# A helical minibinder on the surface of ribosomal protein uS9

The binder covered a surface of bacterial small ribosomal subunit protein uS9 where a β-sheet runs alongside helices and a loop. The strands exposed valines among polar and charged side chains, while the helices and loop were rich in arginine. The 63-residue binder lay against this surface with two helices.

Target sequence: MKEVIDTVGRRKTSVARAFLTPGKGTVTVNKRPVEEYFKDEFKRQQALRPLTLCEKAEEFDVKINVQGGGLSGQSGAVSLAIARALTESDEALRAVLRTERLLTRDPRMVERKKFGRKKARKRFQFSKR

Starting binder sequence: MKEIIKLLKEQMKEIDKIVDKLEIMIDYYYDKGDEETAKMLERIAQKFLHIAFNIPEIVEELQ

Backbone model:
């Protein structure tokens, strides 16, 4: 039987700690329902994206403690913490989470590399460079 | 008490620097196909991140 999975994610100055346990899909942030804590639907969807992507939203209860930064950074930190917890629960999820850039702190760095921008080409149009 | 709080805040910044470098290395090794090294670095980064999560709580208790 799986115990509690305890992971941390960080985005900017925000740090989130996620406790993942088998359950029915209850998600709390700082002892409040996730819908109450992240009232903005976009930030809430961003924070929970790993659960919805992996279709695990009703298989786990997630308790999150988050500190620092603003709600935007906290949303990203929560997403990272959950994504890392999911890969610990099921290693097969790592590939899909990494492909969707949910396991990296700075998706812009990954996106730049994916397009081969550092070697150029395709430019860019004016560019020249 | 102020000196301890100041030191803890300074340590938070240093931990951030360490984690930033670790995360760059983790991405590098995954892209290179070396999952064993990347996973080892992920475990190390998690240890530092757990410390960083506790520092603000400690500072609050000291105030």
């Amino acid at each position: 039987m799986k115990e509690v999975i305890d992971t941390v994610g960080r985005r900017k100055t925000s740090v989130a700690r996620a406790f993942l346990t088998p359950g029915k899909g209850t998600v709390t942030v700082n002892k409040r329902p996730v819908e109450e804590y992240f009232k903005d639907e976009f930030k809430r969807q961003q924070a929970l994206r790993p659960l919805t992507l992996c279709e695990k939203a009703e298989e786990f209860d997630v308790k999150i403690n988050v500190q620092g930064g603003g709600l935007s950074g906290q949303s990203g930190a929560v997403s990272l913490a959950i994504a890392r917890a999911l890969t610990e629960s099921d290693e097969a999820l790592r590939a899909v989470l990494r492909t969707e850039r949910l396991l990296t702190r700075d998706p812009r760095m990954v996106e730049r590399k994916k397009f081969g921008r550092k070697k150029a080409r395709k430019r860019f149009q004016f560019s020249k460079r | 008490m102020k000196e301890i709080i100041k030191l803890l805040k300074e340590q938070m910044k240093e931990i951030d620097k360490i984690v930033d470098k670790l995360e760059i290395m983790i991405d590098y090794y995954y892209d290179k196909g070396d999952e064993e090294t990347a996973k080892m670095l992920e475990r190390i980064a998690q240890k530092f991140l757990h410390i960083a999560f506790n520092i603000p709580e400690i500072v609050e208790e000291l105030q």

Nothing was measured at the bench: all structures and effects on binding were computational predictions. Each variant was made from, and compared with, the parent sequence, meaning the best design up to that point.

## The target's helices and the neighbouring strand

Glu42Trp, in the binder's second helix, gave a predicted loss. Glu42 had formed a salt bridge with target Arg94, and the variant could not be placed reliably on the target. Tryptophan is bulky and uncharged, so losing the charge pair was a likely cause.

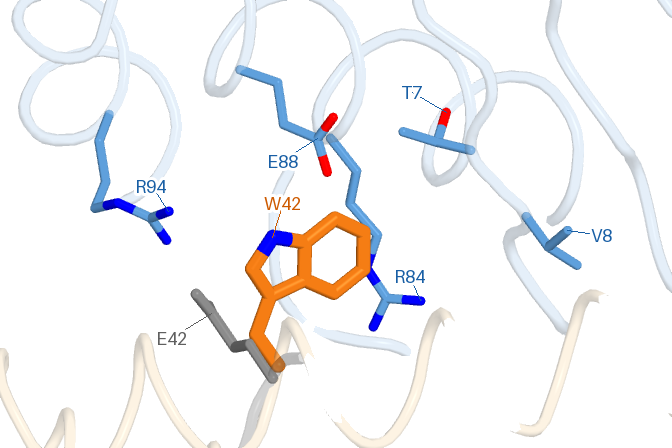
Glu42Trp near target Arg84, Glu88 and Arg94, with the old side chain in gray, the new one in orange and target residues in blue. Only one of the repeated predictions is pictured each time, with dashes for its possible hydrogen bonds; the description keeps to bonds found in a majority of the models.

With Leu49Gln, further along that helix, predicted affinity was lower. The leucine had rested against target Val8 and Arg10, whereas no dependable binding mode emerged with glutamine. A polar amide was probably a poor partner for valine and the hydrocarbon stem of arginine.

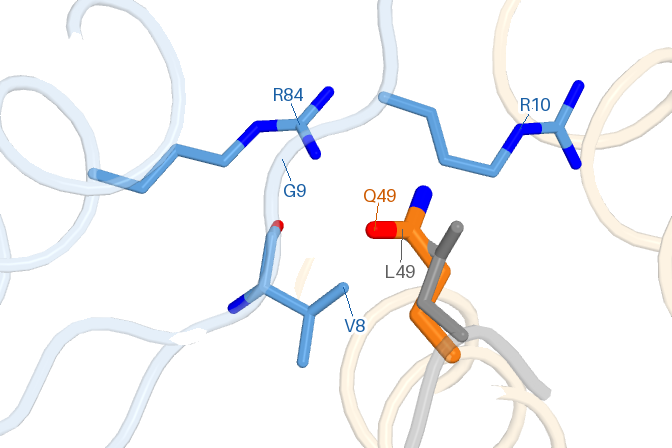
Leu49Gln beside target Val8, Gly9, Arg10 and Arg84.

Asp27Glu/Tyr30Phe, in the binder's first helix, was predicted to be advantageous and became the parent sequence. Glu27 kept the salt bridge to target Arg98. Phe30 still lay against target Arg94 and Arg98, without the tyrosine's hydrogen bond to Arg94, and binder Glu23 stopped packing against target Arg105. The longer acid may have reached its partner more easily, or the plain ring may have suited the arginine stems, but neither mutation was tested alone.

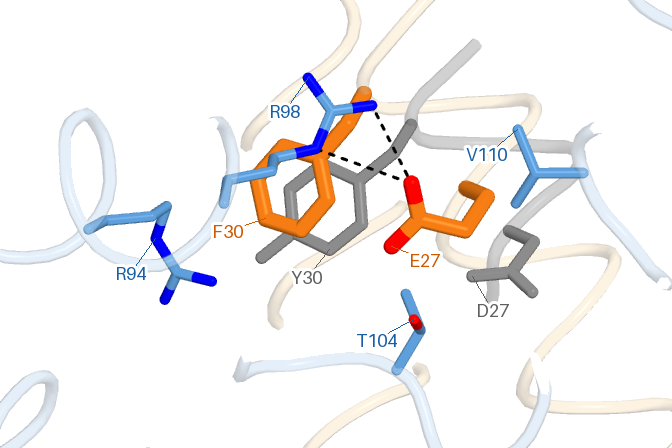
Asp27Glu/Tyr30Phe with target Arg94, Arg98, Thr104 and Val110.

## The sheet face and the two ends of the second helix

Phe53Leu lowered predicted affinity. From the second helix, the phenylalanine had spanned target Val15, Ala16, Arg17, Asn65 and Gln67, with a backbone hydrogen bond to Gln67. Leucine reached only Val8, Val15 and Arg17. Binder Leu49, Pro56 and His50 also lost packing against target Arg10, Gln67 and Arg17, respectively, suggesting that the broad ring helped seat this whole stretch of helix.

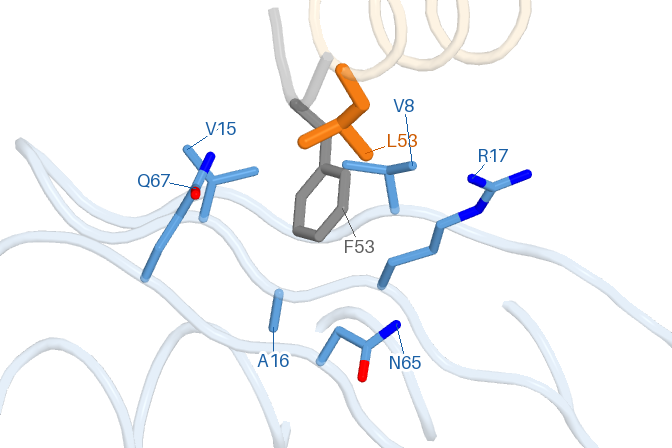
Phe53Leu over target Val8, Val15, Ala16, Arg17, Asn65 and Gln67.

Gln46Asn/Leu49Tyr produced a large predicted loss. Binder Gln46 had lain against target Thr7 and hydrogen-bonded to the backbone of Val8, while Leu49 covered target Val8 and Arg10. The variant had no trustworthy modelled arrangement. Asparagine may have been too short for the backbone bond, or tyrosine too large for the leucine's place.

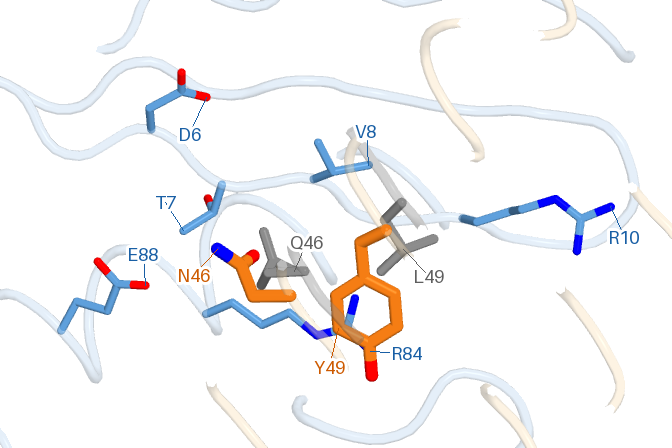
Gln46Asn/Leu49Tyr near target Thr7, Val8, Arg10 and Arg84.

Lys39Asn, early in the second helix, was predicted to be damaging. Lysine had paired with target Glu91, whereas asparagine only grazed target Arg94. Even on this largely basic surface, a positive charge appeared useful where it met an acid.

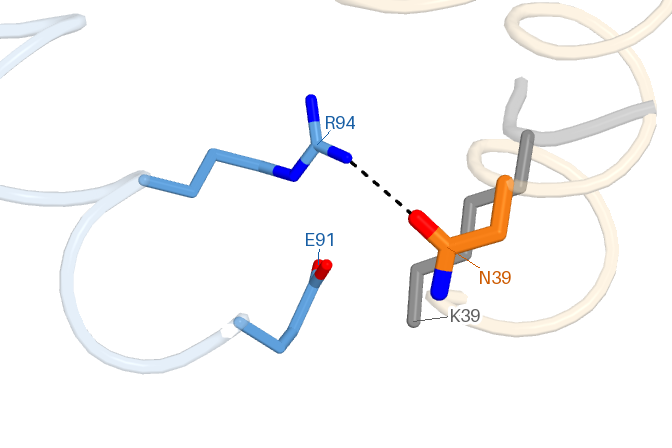
Lys39Asn with target Glu91 and Arg94.

Pro56Ala, near the other end of that helix, brought a predicted gain and was carried forward. Proline had packed against target Gln67. Alanine only brushed Val15 and Gln67, and binder Phe53 lost its backbone hydrogen bond to Gln67. These contacts did not explain the gain, which may have come from replacing a helix-disrupting residue with one that favors helices.

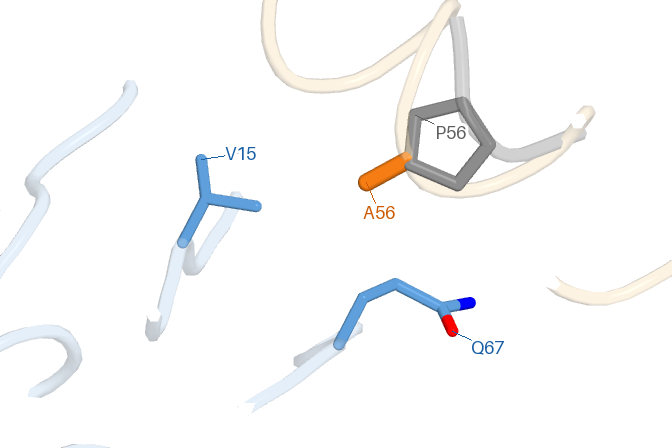
Pro56Ala beside target Val15 and Gln67.

## The central strands and the adjoining loop

For Phe53Thr, predicted affinity was lower. The ring's wide footprint on the sheet shrank to glancing contact with target Val8 and Val15, and binder His50 lost its packing against target Arg17. Binder Glu23 gained a salt bridge to target Arg105, apparently too little to compensate.

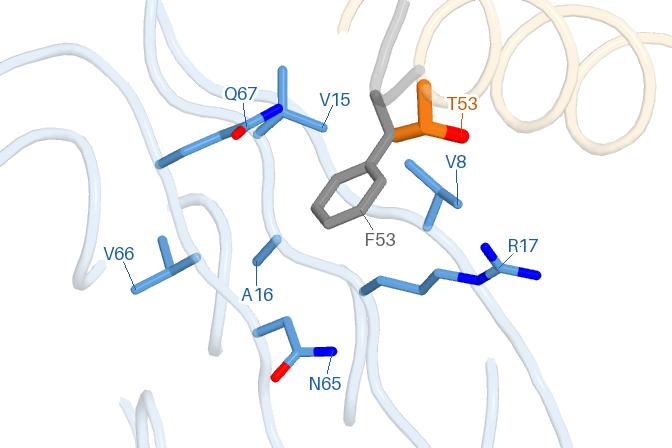
Phe53Thr over target Val8, Val15, Arg17, Asn65 and Gln67.

Val19Trp, in the first helix, led to a predicted loss. Valine had made no lasting contact with the target, while tryptophan lay against target Arg10 and Arg105. The added contacts did not account for the result, although so large a ring might have disturbed the binder's own packing.

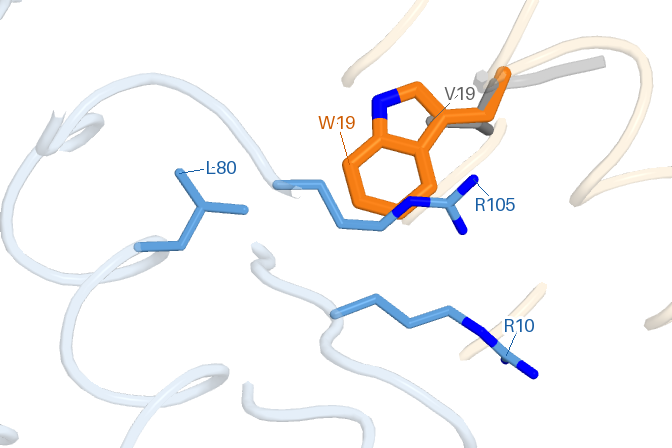
Val19Trp near target Arg10, Leu80 and Arg105.

Phe53Gln was predicted to be severely damaging. Of the target residues that phenylalanine had covered, glutamine retained only Val15. A flexible polar chain was presumably no substitute for a flat, nonpolar face laid across the strands.

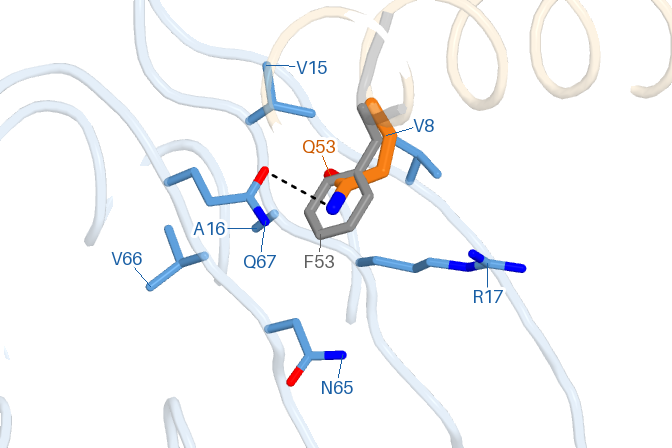
Phe53Gln with target Val15, Ala16, Arg17, Asn65 and Gln67.

With His50Tyr/Phe53Val, predicted affinity was much lower. Binder His50 had hydrogen-bonded to target Asp6 and nestled against Asp6, Thr7, Val8 and Arg17, next to the patch under Phe53. The variant's position on the target was too uncertain to assign contacts. Removing the phenylalanine ring probably contributed, as in the single mutations, but the effect of Tyr50 could not be separated.

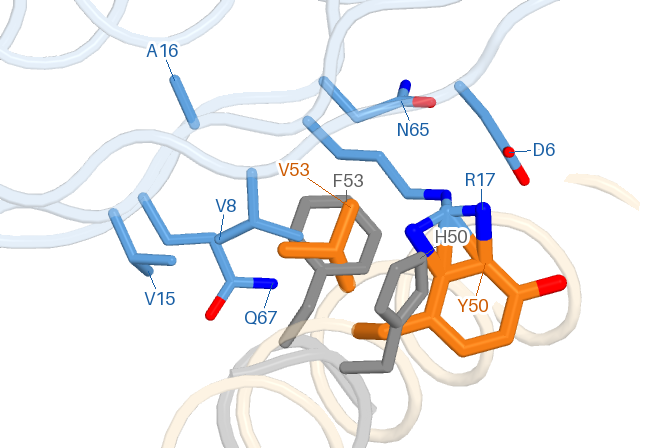
His50Tyr/Phe53Val near target Asp6, Val8, Val15, Arg17 and Gln67.

## The acidic face of the first helix

Glu23Gln was predicted to be tolerated, and the parent sequence was retained. The glutamate's salt bridge to target Arg84 gave way to faint contact with target Leu103 and Thr104. With so little predicted change, this charge pair seemed to contribute little overall.

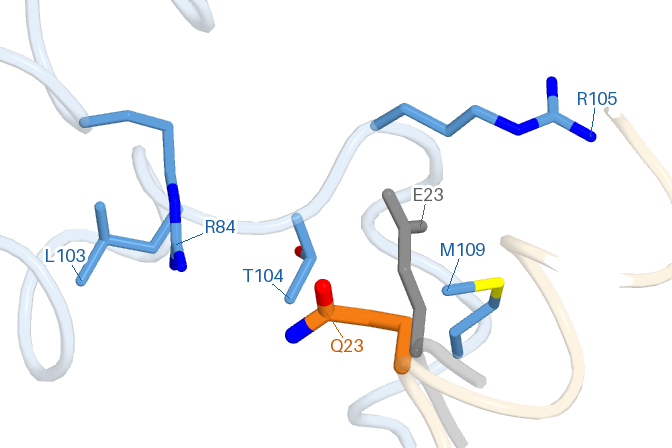
Glu23Gln among target Arg84, Leu103, Thr104 and Arg105.

Glu27Asp/Gln46Asn caused a large predicted loss. Glu27 had paired with target Arg98 and lain against Val110, but aspartate only skimmed Arg98 and Lys113. Asn46 gave up target Thr7 and the Val8 backbone, and scarcely reached Glu88. Both side chains had been shortened by one carbon. Because Asp27 had formed its salt bridge in the starting design, and both variants containing Asn46 fared very poorly, suspicion fell on position 46, though no variant isolated it.

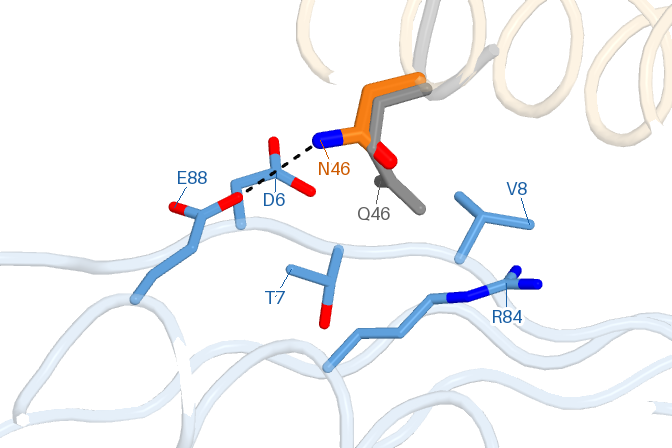
Gln46Asn beside target Asp6, Thr7, Val8, Arg84 and Glu88.

## The rim around target Arg10

Asp16Ser, in the first helix, raised predicted affinity and entered the parent sequence. Aspartate had packed against target Arg10 and formed a salt bridge with it, while serine made only marginal contact. The contacts offered no clear explanation. One possibility is that the bridge had not repaid the cost of stripping water from its charges.

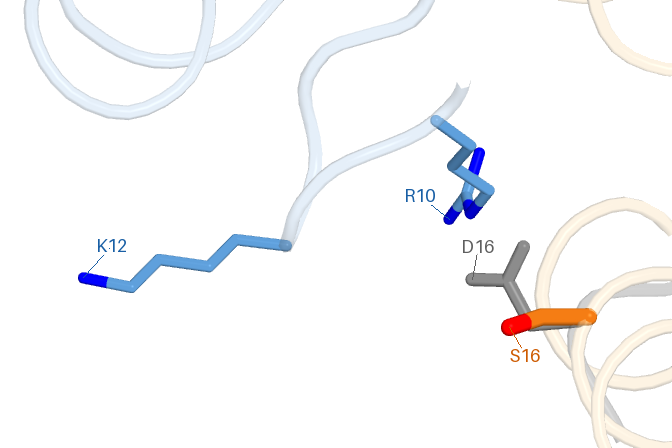
Asp16Ser with target Arg10 and Lys12.

Lys13Glu left predicted affinity essentially unchanged and was not kept. Neither side chain at this first-helix position engaged the target consistently, so the charge reversal was probably too remote to matter.

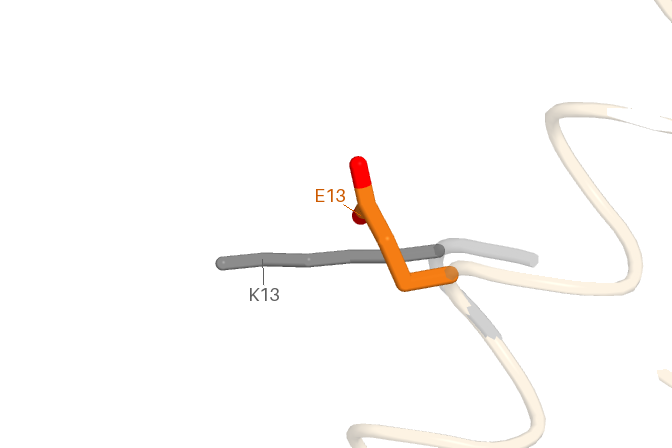
Lys13Glu, with no target residue near enough to be drawn.

Ala52Leu, in the second helix, yielded a predicted gain and was adopted. Alanine had made no stable target contact, whereas leucine reached target Arg10. Its longer nonpolar side chain plausibly covered the arginine's hydrocarbon stem, extending the interface while remaining well suited to a helix.

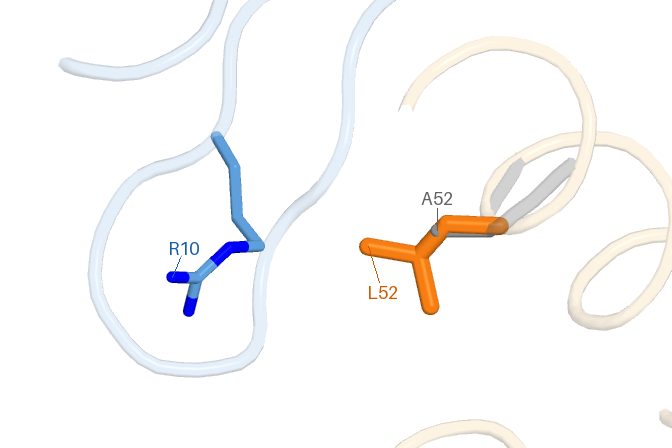
Ala52Leu beside target Arg10.

## Charge pairs with target Arg94 and Arg84

Glu42Asp was predicted to be damaging. Both acids formed a salt bridge with target Arg94, so the contacts alone did not distinguish them. The shorter reach of aspartate, or its weaker tendency to form helices, may have been responsible.

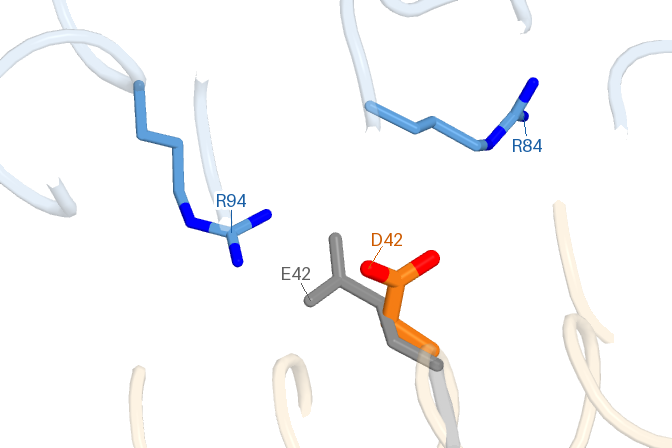
Glu42Asp with target Arg84 and Arg94.

For Glu42Val, the result was a predicted loss. The salt bridge was replaced by slight contact with target Arg94, although binder Lys39 gained packing against target Glu91. Taken with tryptophan and aspartate, this suggested that position 42 needed both the charge and the length of glutamate.

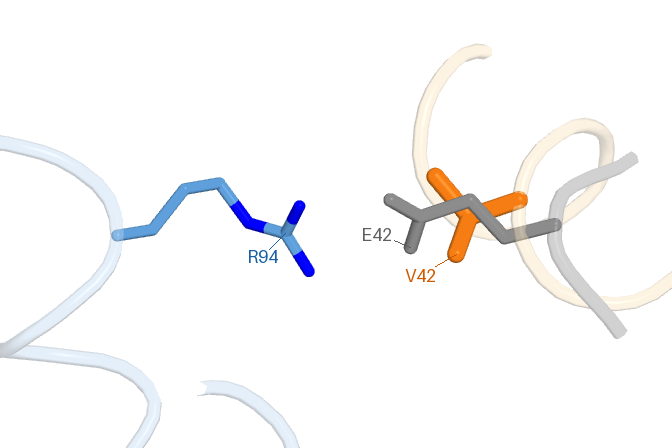
Glu42Val beside target Arg94.

Glu23His was predicted to be neutral, leaving the parent sequence as it was. Glutamate had by then been bridging target Arg84 and Arg105, and histidine instead hydrogen-bonded to Arg84. As with glutamine, a polar side chain seemed sufficient here.

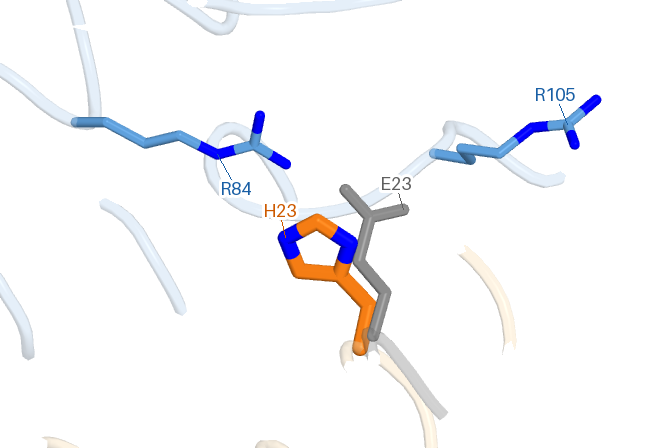
Glu23His with target Arg84 and Arg105.

## The whole interface

The best design carried Asp16Ser/Asp27Glu/Tyr30Phe/Ala52Leu/Pro56Ala, and its predicted affinity was much higher than that of the starting binder. Its interface was modelled with confidence.

Final binder sequence: MKEIIKLLKEQMKEISKIVDKLEIMIEYYFDKGDEETAKMLERIAQKFLHILFNIAEIVEELQ

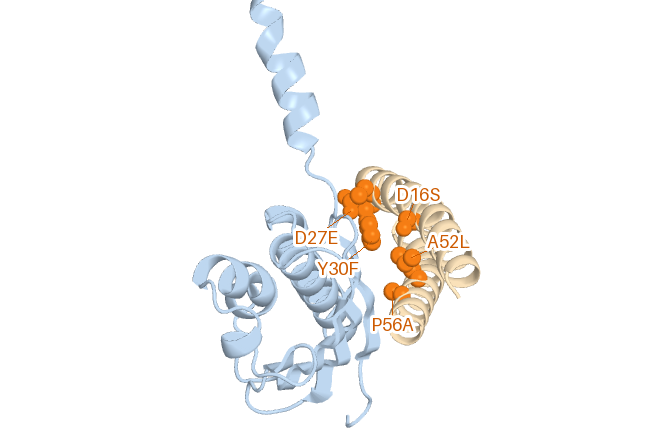
The final complex, with the target in pale blue, the binder in pale orange and side chains that differ from the start as orange spheres.

On the target's sheet, the predictions favored close packing by the binder's second helix. Phe53 covered the patch around target Val15, Arg17 and Gln67, with leucines at binder positions 49 and 52 against target Val8 and Arg10. Gln46 and His50 supplied hydrogen bonds to the target's Val8 backbone and Asp6, though both were changed only in double mutations. Alanine was preferred to proline at binder position 56.

Against the target's helices, the predictions favored complementary charges with enough reach: binder Glu42 for target Arg94, and binder Lys39 for target Glu91. Binder Glu27 and Phe30 were favored as a pair around target Arg98. Binder Asp20 and Asp31 also formed salt bridges but were never varied. Not every acid was needed, since position 23 accepted glutamine or histidine and position 16 did better with serine.

The changes to avoid, according to the predictions, were a smaller or polar side chain at binder position 53, glutamine at 49, tryptophan at 19, loss of the lysine at 39 or the glutamate at 42, and probably a shorter amide at 46.